Mutating an antibody Fv against a Hydrogenothermaceae acylphosphatase

Target acylphosphatase: MQLHIIFAGRVQGVGFRKFVKKVANQMNVRGFVRNLPDGTVEVLAEADEETLKNFFQAIENGPPLASVNGIRYEFLEKEGGFDEFKIEY

Starting Fv: VH: QVQLVQSGAEVKKPGASVKVSCKAFGYNSTHNYIHWVRQAPGQGLEWVGWINLFLDRTNYAQKFQGRVTMTRDTSISTAYMELSRLRSDDTAVYYCARHKGLFYRLAIWGQGTMVTVSS VL: DIQMTQSPSSVSASVGDRVTIACRASESISSYLNWYQQRPGKAPQLLIYAASSLESGVPSRFSGSGSGTDFTLTINSLQPEDFATYYCQQSYSNAPTFGGGTKLEIK

Modelled complex:
């Protein structure tokens, strides 16, 4: 199962991607995080549903310097070929 | 295909409370936000709030803070909005709506529930 | 909250006309803007999401454009069923807000 998330607000340049990767590795979540040109942060996470719920809750406020103003997400029933969690540029 | 069916019209006195229900038919997931939007007679749409069980969270418009409570009963696929300390300017049609995808687009709407507050 | 301002508040037009409705956000919302149509006595219906993407089943005479703070809905070659009220709504923040609406009336 995949969870696709976009974070809006003051979310770039605040350590958000490193924070998300750290949490993903601690929880054995696969996928990626990247900055988007519109100033948002995109996360694609792959795990079972229970793990994805816990992962989302752990990252939803971002790191201390972040100010999350909006979160949007959807679940995807796709199965990806992700072996790890990466920061993508 | 999801459909949202709301409870019937309500007539209330000022100071009372109203609880409107919104039952989902078809595929329904706890992952979805359920929004509530109201429309006073002859007026525009006003967002009231949402509830999301996946996030275990509610969010209410500032003007409704302290007067509105949104809940869901997943066993019967039903969402509720309760508005307390009713005033005459709370007279409106109250809609529930379900968003779709990453853009919070409100693709599926209930038929609306008329709430009339009069002395 | 992000405030949404629509203009005009009403417009009169004839079948076959081209109509443009404007929506302005109080701060940048990127392209996170949706458009709804509401016929009298009915619930709103989604037309456009993400500023310019047509919802499934919506006729191609509807189009949306804009980003940042300024957005437009355009209806080409009006049909009788298009006489309704139109609302924009930002979906950038967790508190999505609507514009005041634009009533489109038959001339």
């Amino acid at each position: 199962m995949q969870l696709h998330i976009i974070f809006a607000g003051r979310v770039q340049g605040v350590g958000f991607r490193k924070f998300v990767k750290k949490v993903a590795n601690q929880m054995n979540v696969r996928g990626f995080v990247r900055n988007l040109p519109d100033g948002t942060v995109e996360v694609l996470a792959e795990a079972d549903e229970e793990t994805l719920k816990n992962f989302f809750q752990a990252i939803e406020n971002g790191p201390p310097l972040a100010s999350v103003n909006g979160i949007r997400y959807e679940f995807l029933e796709k199965e990806g070929g992700f072996d790890e969690f990466k920061i993508e540029y | 295909q999801v459909q949202l069916v709301q409870s019937g019209a309500e007539v209330k006195k000022p100071g009372a409370s109203v609880k409107v229900s919104c039952k989902a038919f078809g595929y329904n997931s706890t992952h979805n936000y359920i929004h509530w939007v109201r429309q006073a007679p002859g007026q525009g749409l006003e967002w009231v709030g949402w509830i999301n069980l996946f996030l275990d969270r509610t969010n209410y418009a500032q003007k409704f803070q302290g007067r509105v409570t949104m809940t869901r009963d997943t066993s019967i696929s039903t969402a509720y909005m309760e508005l307390s300390r009713l005033r005459s300017d709370d007279t409106a049609v109250y809609y529930c709506a379900r968003h779709k995808g990453l853009f919070y687009r409100l693709a599926i709407w209930g038929q609306g529930t008329m709430v009339t507050v009069s002395s | 909250d992000i405030q949404m301002t629509q203009s005009p508040s009403s417009v009169s037009a004839s079948v076959g006309d081209r109509v443009t409705i404007a929506c302005r956000a109080s701060e940048s919302i990127s392209s996170y803007l949706n458009w709804y149509q509401q016929r009298p006595g009915k619930a709103p219906q989604l037309l456009i999401y993400a500023a310019s993407s047509l919802e499934s089943g919506v006729p191609s005479r509807f189009s949306g454009s804009g980003s940042g703070t300024d957005f437009t809905l355009t209806i080409n070659s009006l049909q009788p069923e298009d006489f309704a009220t139109y609302y924009c709504q930002q979906s950038y923040s967790n508190a999505p807000t609507f514009g005041g609406g634009t009533k489109l009336e038959i001339k």

The site spans a helix bearing E49, K53, F56, Q57 and E60, strands that include M1, H4, I6, A8 and N69 through F75, and the loop residues G9 and D38. At the start, the heavy chain (HC) surrounds Y73 and reaches the helix, while the light chain (LC) meets A8, D38 and N69 through R72.

Binder residues carry HC or LC and are numbered sequentially along each chain; unprefixed residues belong to the target. All structures, and whether each mutation helps or hurts binding, are computed predictions that no experiment has checked. Each trial modifies the working design, the best one so far.

Trial 1. Problem: What does HC H99E/L102T/Y104G, all in CDR-H3, do to the starting design? Solution: Predicted binding is greatly improved, and this becomes the working design. HC H99 only grazes Y73, whereas the glutamate forms a salt bridge with R72. HC T102 keeps the leucine's contacts with H4, I6 and Y73 but loses R72 and E74, and HC G104 gives up the tyrosine's hydrogen bond to the I71 backbone, which HC Y33 now engages. Charge pairing and less bulk around R72 may both help, though no mutation is isolated.

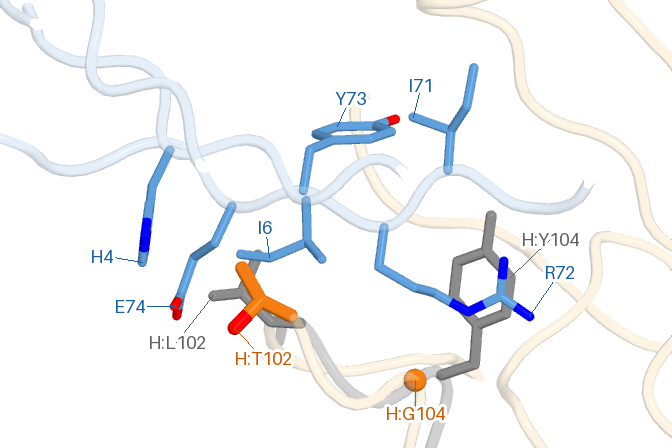
HC L102T and HC Y104G beside H4, I6 and I71 through E74, with old side chains gray, new ones orange and target residues blue. Each close-up shows one of several predicted models, with close polar atoms joined by dashes; a bond that most other predictions lack is treated as absent in the text.

Trial 2. Problem: How does HC G101W, in the same loop, fare? Solution: It is strongly disfavored by the calculation. The glycine lightly brushes R72, Y73 and E74, and with tryptophan the complex cannot be modelled reliably. A large ring may not fit, or the loop may need glycine's backbone freedom.

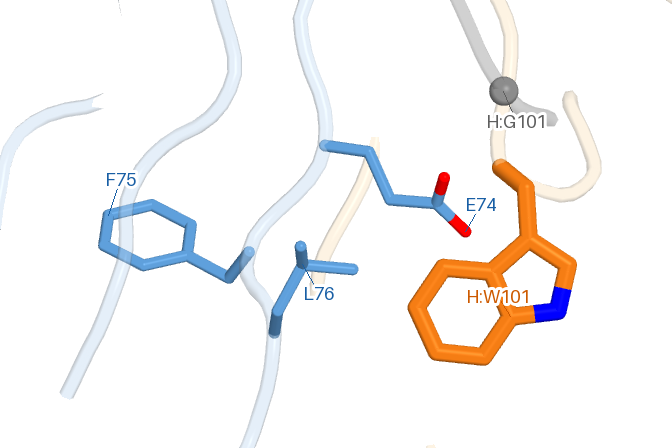
HC G101W laid onto the working design's pose, near E74, F75 and L76.

Trial 3. Problem: What follows from HC Y33I/N52P with LC S30T? Solution: Predicted binding is sharply reduced. Both new HC residues touch Y73, but hydrogen bonds disappear from HC Y33 to the I71 backbone, HC N52 to Y73, and LC S30 to D38. Isoleucine and proline side chains cannot supply such bonds, which plausibly contributes.

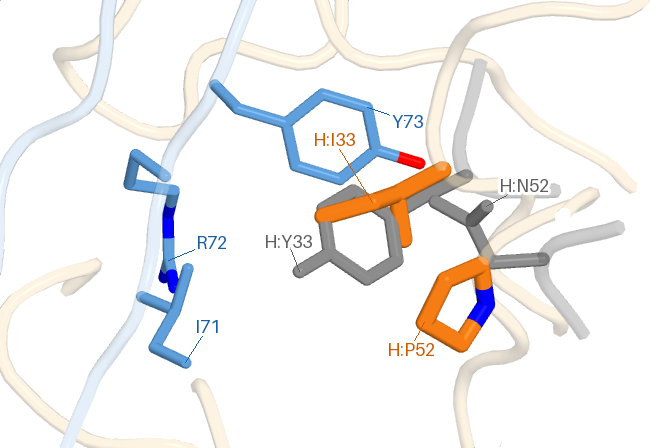
HC Y33I/N52P beside I71, R72 and Y73.

Trial 4. Problem: What about HC N52Y with LC S91G/Y92F/N94S? Solution: The calculation heavily disfavors the set. The original residues hydrogen-bond with Y73, R72 and the backbones of G9, N69 and I71. Phenylalanine lacks tyrosine's hydroxyl and serine is shorter than asparagine, so this network may suffer, but there is no dependable structure to show it.

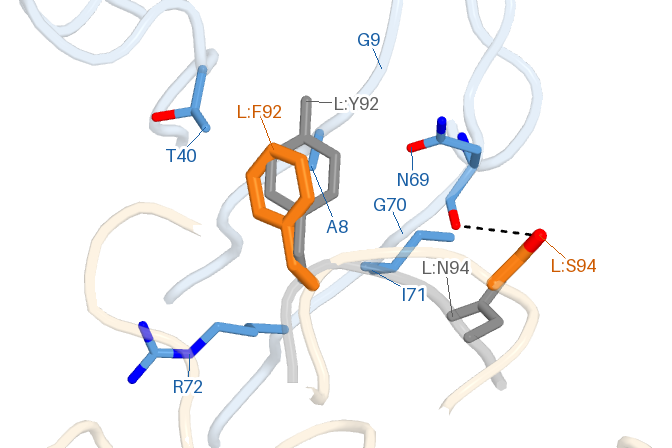
LC Y92F/N94S with A8, G9, T40 and N69 through R72.

Trial 5. Problem: What does LC Y92G do alone in CDR-L3? Solution: It is predicted to diminish binding greatly. The tyrosine rests against A8 and hydrogen-bonds to the G9 backbone. The variant's placement is uncertain, but glycine has no side chain for either job, suggesting that the tyrosine anchors this loop.

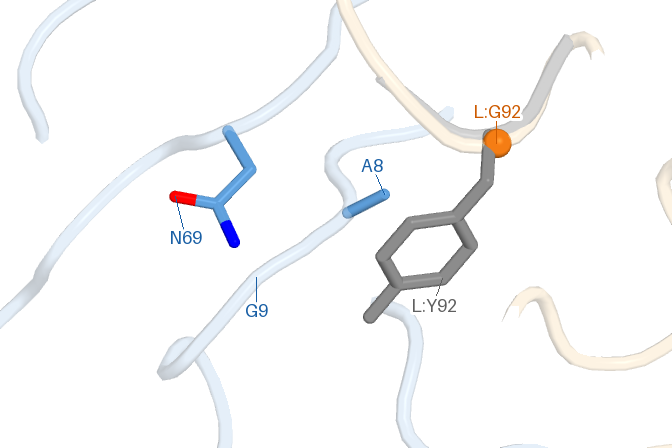
LC Y92G superimposed on the working design's pose, near A8, G9 and N69.

Trial 6. Problem: Where does HC N52G/L53I with LC S30L lead? Solution: Predicted binding is much reduced, and no trustworthy complex emerges. HC L53 only skims K53, but HC N52 and LC S30 hydrogen-bond to Y73 and D38, respectively. Removing these polar side chains is a possible cause.

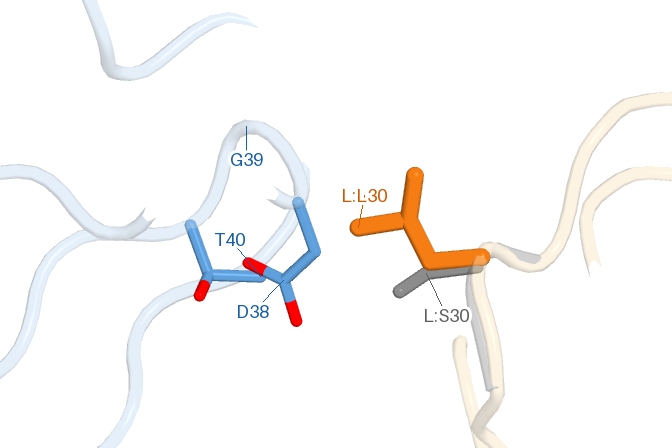
LC S30L laid onto the working design's pose, beside D38, G39 and T40.

Trial 7. Problem: How does the calculation treat HC F54T/D56K/T102N? Solution: It strongly disfavors the combination, leaving the binding geometry unresolved. In the working design, HC F54 nestles among L3, K53, F56, Y73 and F75, HC D56 pairs with K53, and HC T102 touches H4, I6 and Y73. Losing the ring and setting lysine against lysine could each be costly.

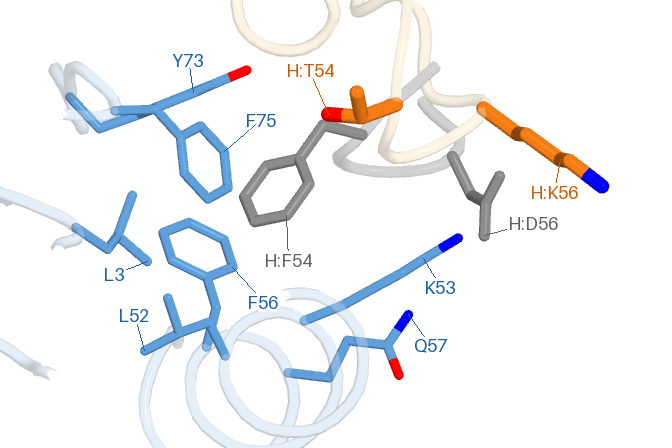
HC F54T/D56K overlaid on the working design's pose, with K53, F56, Y73 and F75 among their neighbors.

Trial 8. Problem: What comes of HC T30K/Y33T/L55F/F103Y? Solution: The set is predicted to boost binding and joins the working design. HC K30 forms a salt bridge with E49, where threonine has no lasting contact. HC T33 hydrogen-bonds to Y73, replacing the tyrosine's bond to the I71 backbone. HC F55 keeps the leucine's F56 and Y73 contacts and adds K53 and F75, while HC F54 leaves L3 and F56 and gains E49. HC position 103 has no steady partner either way. Charge pairing and fuller coverage of the aromatic patch may share the credit.

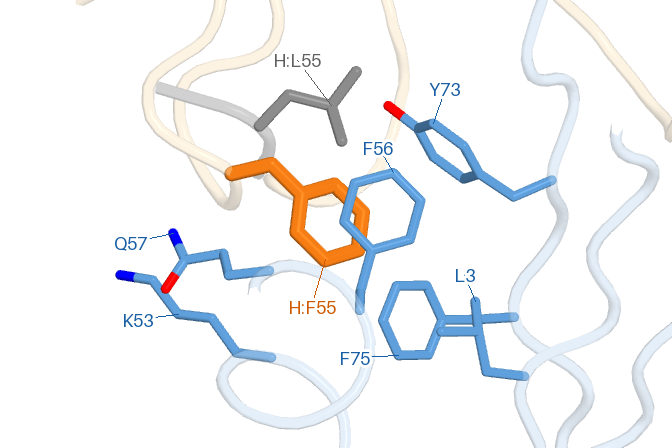
HC L55F among L3, K53, F56, Q57, Y73 and F75.

Trial 9. Problem: What is the effect of LC S93G in CDR-L3? Solution: Predicted binding is reduced. Serine and glycine both make a backbone hydrogen bond to R72, so the contacts do not explain the difference.

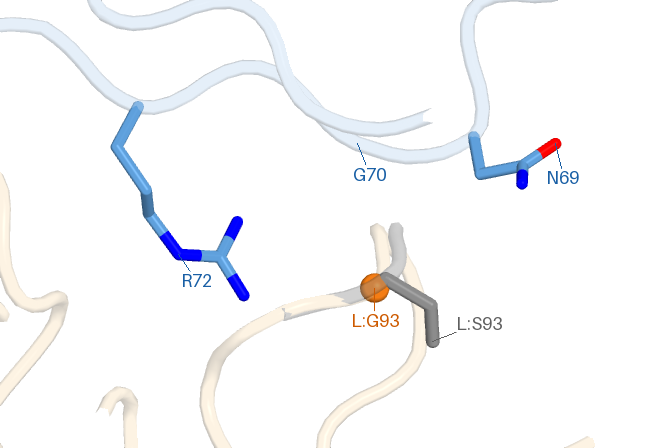
LC S93G beside N69, G70 and R72.

Trial 10. Problem: How does HC H31V fare in CDR-H1? Solution: The calculation disfavors it by a wide margin. Histidine lies against M1 and F75 and hydrogen-bonds to E49; valine retains only F75. This spot appears to suit a side chain that offers both a flat face and a polar edge.

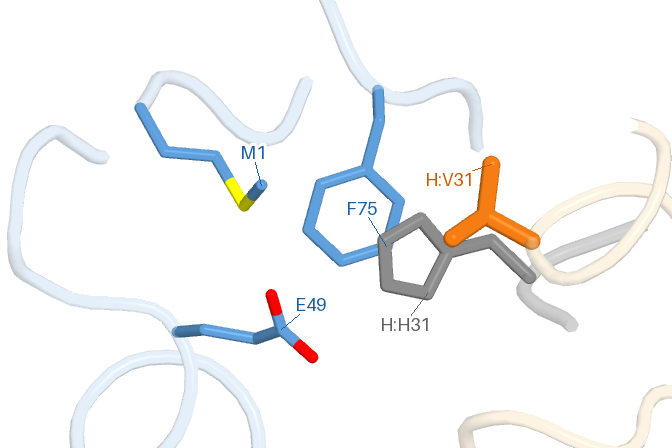
HC H31V with M1, E49 and F75.

Trial 11. Problem: What happens with HC T33S/F54V and LC S30T/S93N? Solution: Together they are predicted to diminish binding severely. HC S33 loses the hydrogen bond to Y73, LC T30 loses the one to D38, and HC V54 gives up E49 and a backbone bond to K53. New contacts, including LC N93 with N69 and a renewed salt bridge from HC E99 to R72, apparently cannot compensate.

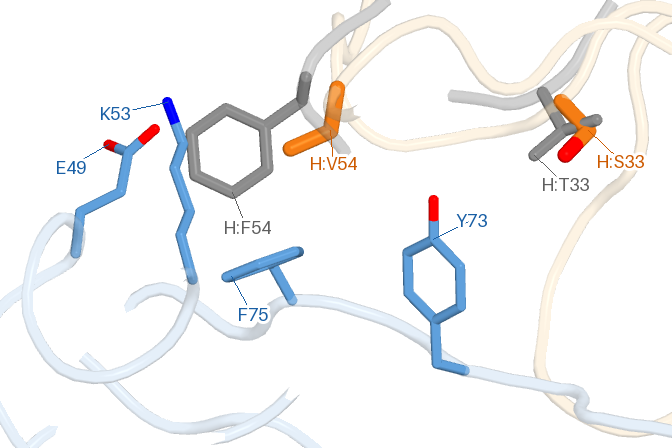
HC T33S/F54V near E49, K53, Y73 and F75.

Trial 12. Problem: What if HC E99H/T102L/A107D restores two starting residues and adds an aspartate? Solution: This is disfavored by the calculation. HC position 99 only grazes R72 with either residue, HC L102 lacks the threonine's R72 contact, and HC position 107 has no steady partner. Elsewhere, polar links to Y73, K53 and G9 vanish. The cost may be indirect, and the reversions cannot be separated from the added charge.

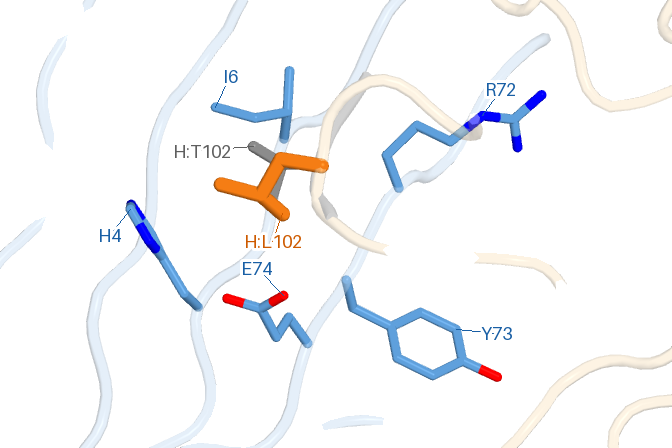
HC T102L beside H4, I6, R72, Y73 and E74.

Trial 13. Problem: What does HC G101R do? Solution: Predicted binding is greatly reduced. Arginine turns a faint contact with E74 into a salt bridge, while HC H31 loses M1 and gains a backbone bond to Y73. These contacts hardly explain the drop. Taken with the tryptophan result, it suggests that the loop needs glycine's small size or flexibility.

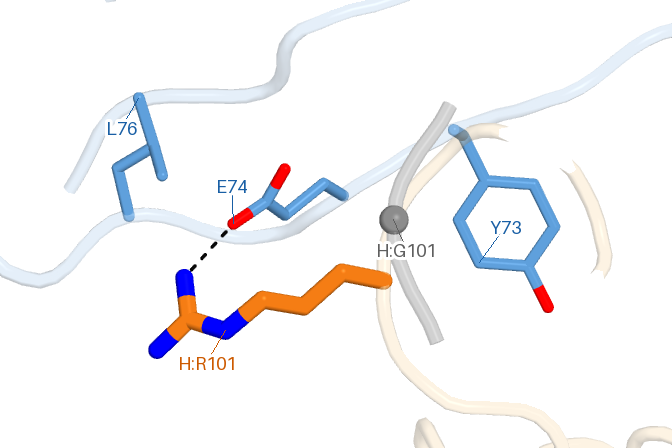
HC G101R near Y73, E74 and L76.

Trial 14. Problem: How does HC F54D/F55W/G101H with LC S91A compare? Solution: It is strongly disfavored by the calculation. HC W55 adds Q57, HC D54 hydrogen-bonds to Y73, HC H101 meets E74, and LC A91 keeps the backbone bond to R72. However, HC H31 loses M1 and E49, and HC T33 its bond to Y73. Placing a charge against aromatic rings and replacing the loop glycine are both plausible liabilities.

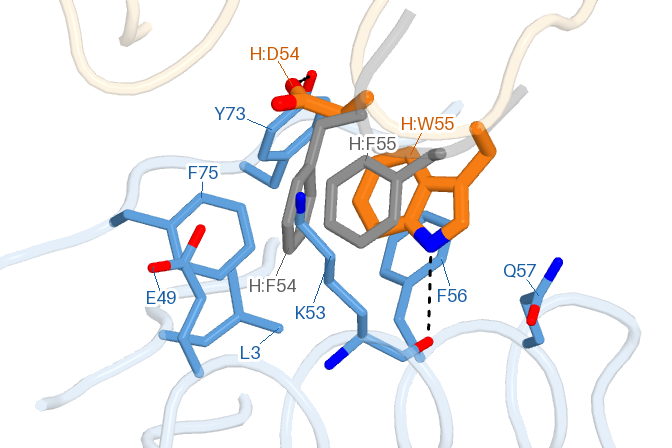
HC F54D/F55W with surrounding residues including K53, F56, Q57, Y73 and F75.

Trial 15. Problem: What about HC F54M by itself? Solution: It is predicted to diminish binding sharply. Methionine still touches K53 and F75 but loses E49 and the backbone bond to K53. The links from HC T33 to Y73 and HC D56 to K53 also go. Hydrophobicity alone seems insufficient, and the ring's rigid shape probably matters.

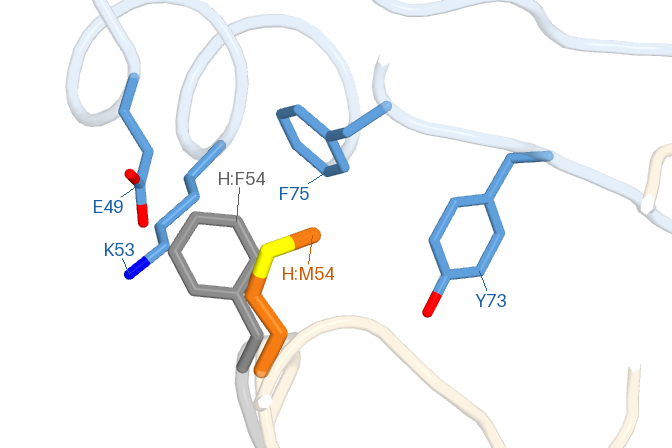
HC F54M beside E49, K53, Y73 and F75.

Trial 16. Problem: What results from HC N52R in CDR-H2? Solution: Predicted binding is improved, and the mutation is kept. Asparagine hydrogen-bonds to Y73, whereas arginine lies against that residue and bonds to the I71 backbone. Its length and polar tip probably allow it to do both. HC F55 gains Q57, and HC H31 and HC T102 gain backbone bonds to Y73 and R72, respectively, although HC D56 loses its salt bridge to K53 and LC S93 its bond to R72.

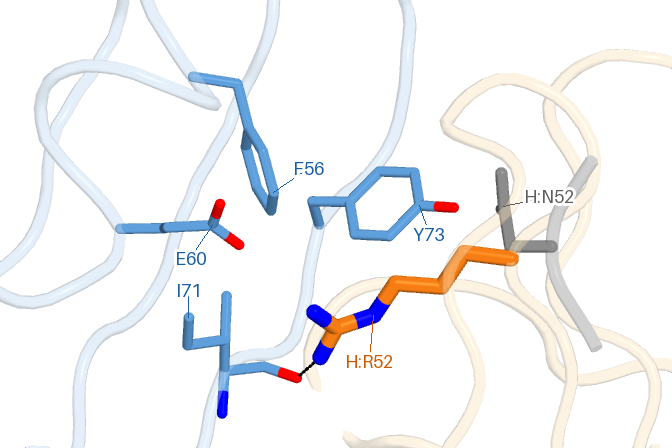
HC N52R with F56, E60, I71 and Y73.

The best design combines trials 1, 8 and 16, giving HC T30K/Y33T/N52R/L55F/H99E/L102T/F103Y/Y104G with the LC unchanged. Its interface is modelled with confidence, and its predicted binding is greatly improved over the start.

Final Fv: VH: QVQLVQSGAEVKKPGASVKVSCKAFGYNSKHNTIHWVRQAPGQGLEWVGWIRLFFDRTNYAQKFQGRVTMTRDTSISTAYMELSRLRSDDTAVYYCAREKGTYGRLAIWGQGTMVTVSS VL: DIQMTQSPSSVSASVGDRVTIACRASESISSYLNWYQQRPGKAPQLLIYAASSLESGVPSRFSGSGSGTDFTLTINSLQPEDFATYYCQQSYSNAPTFGGGTKLEIK

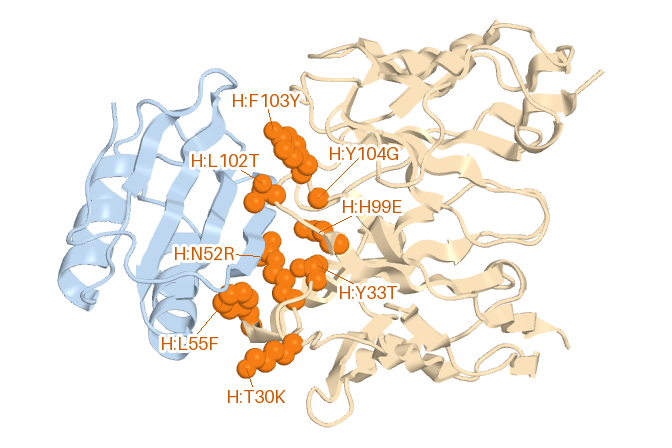
The final complex, with the target pale blue, the binder pale orange and side chains that differ from the start as orange spheres.

What does this target want from a binder? The predictions favor phenylalanines at HC positions 54 and 55, covering the patch formed by K53, F56, Y73 and F75. Around it they favor polar partners: HC K30 and HC H31 for E49, HC T33 for Y73, and the long HC R52 for the I71 backbone. HC R57 pairs with E60, though no trial varies it.

In CDR-H3, the calculation favors keeping HC G101, and it favors HC E99, HC T102 and HC G104 as a group, with the threonine against H4, I6 and Y73; the glutamate's salt bridge does not persist in the final model. It also favors the original LC, where LC Y92 meets A8 and G9, LC S30 bonds to D38, the LC S91 backbone holds R72, and LC N94 follows N69 through I71.

The predictions argue against bulk at HC position 101, nonaromatic replacements for HC F54, valine in place of HC H31, and glycine at LC positions 92 and 93. They also caution against judging a mutation by one attractive contact, since a new salt bridge can accompany a large loss in predicted binding.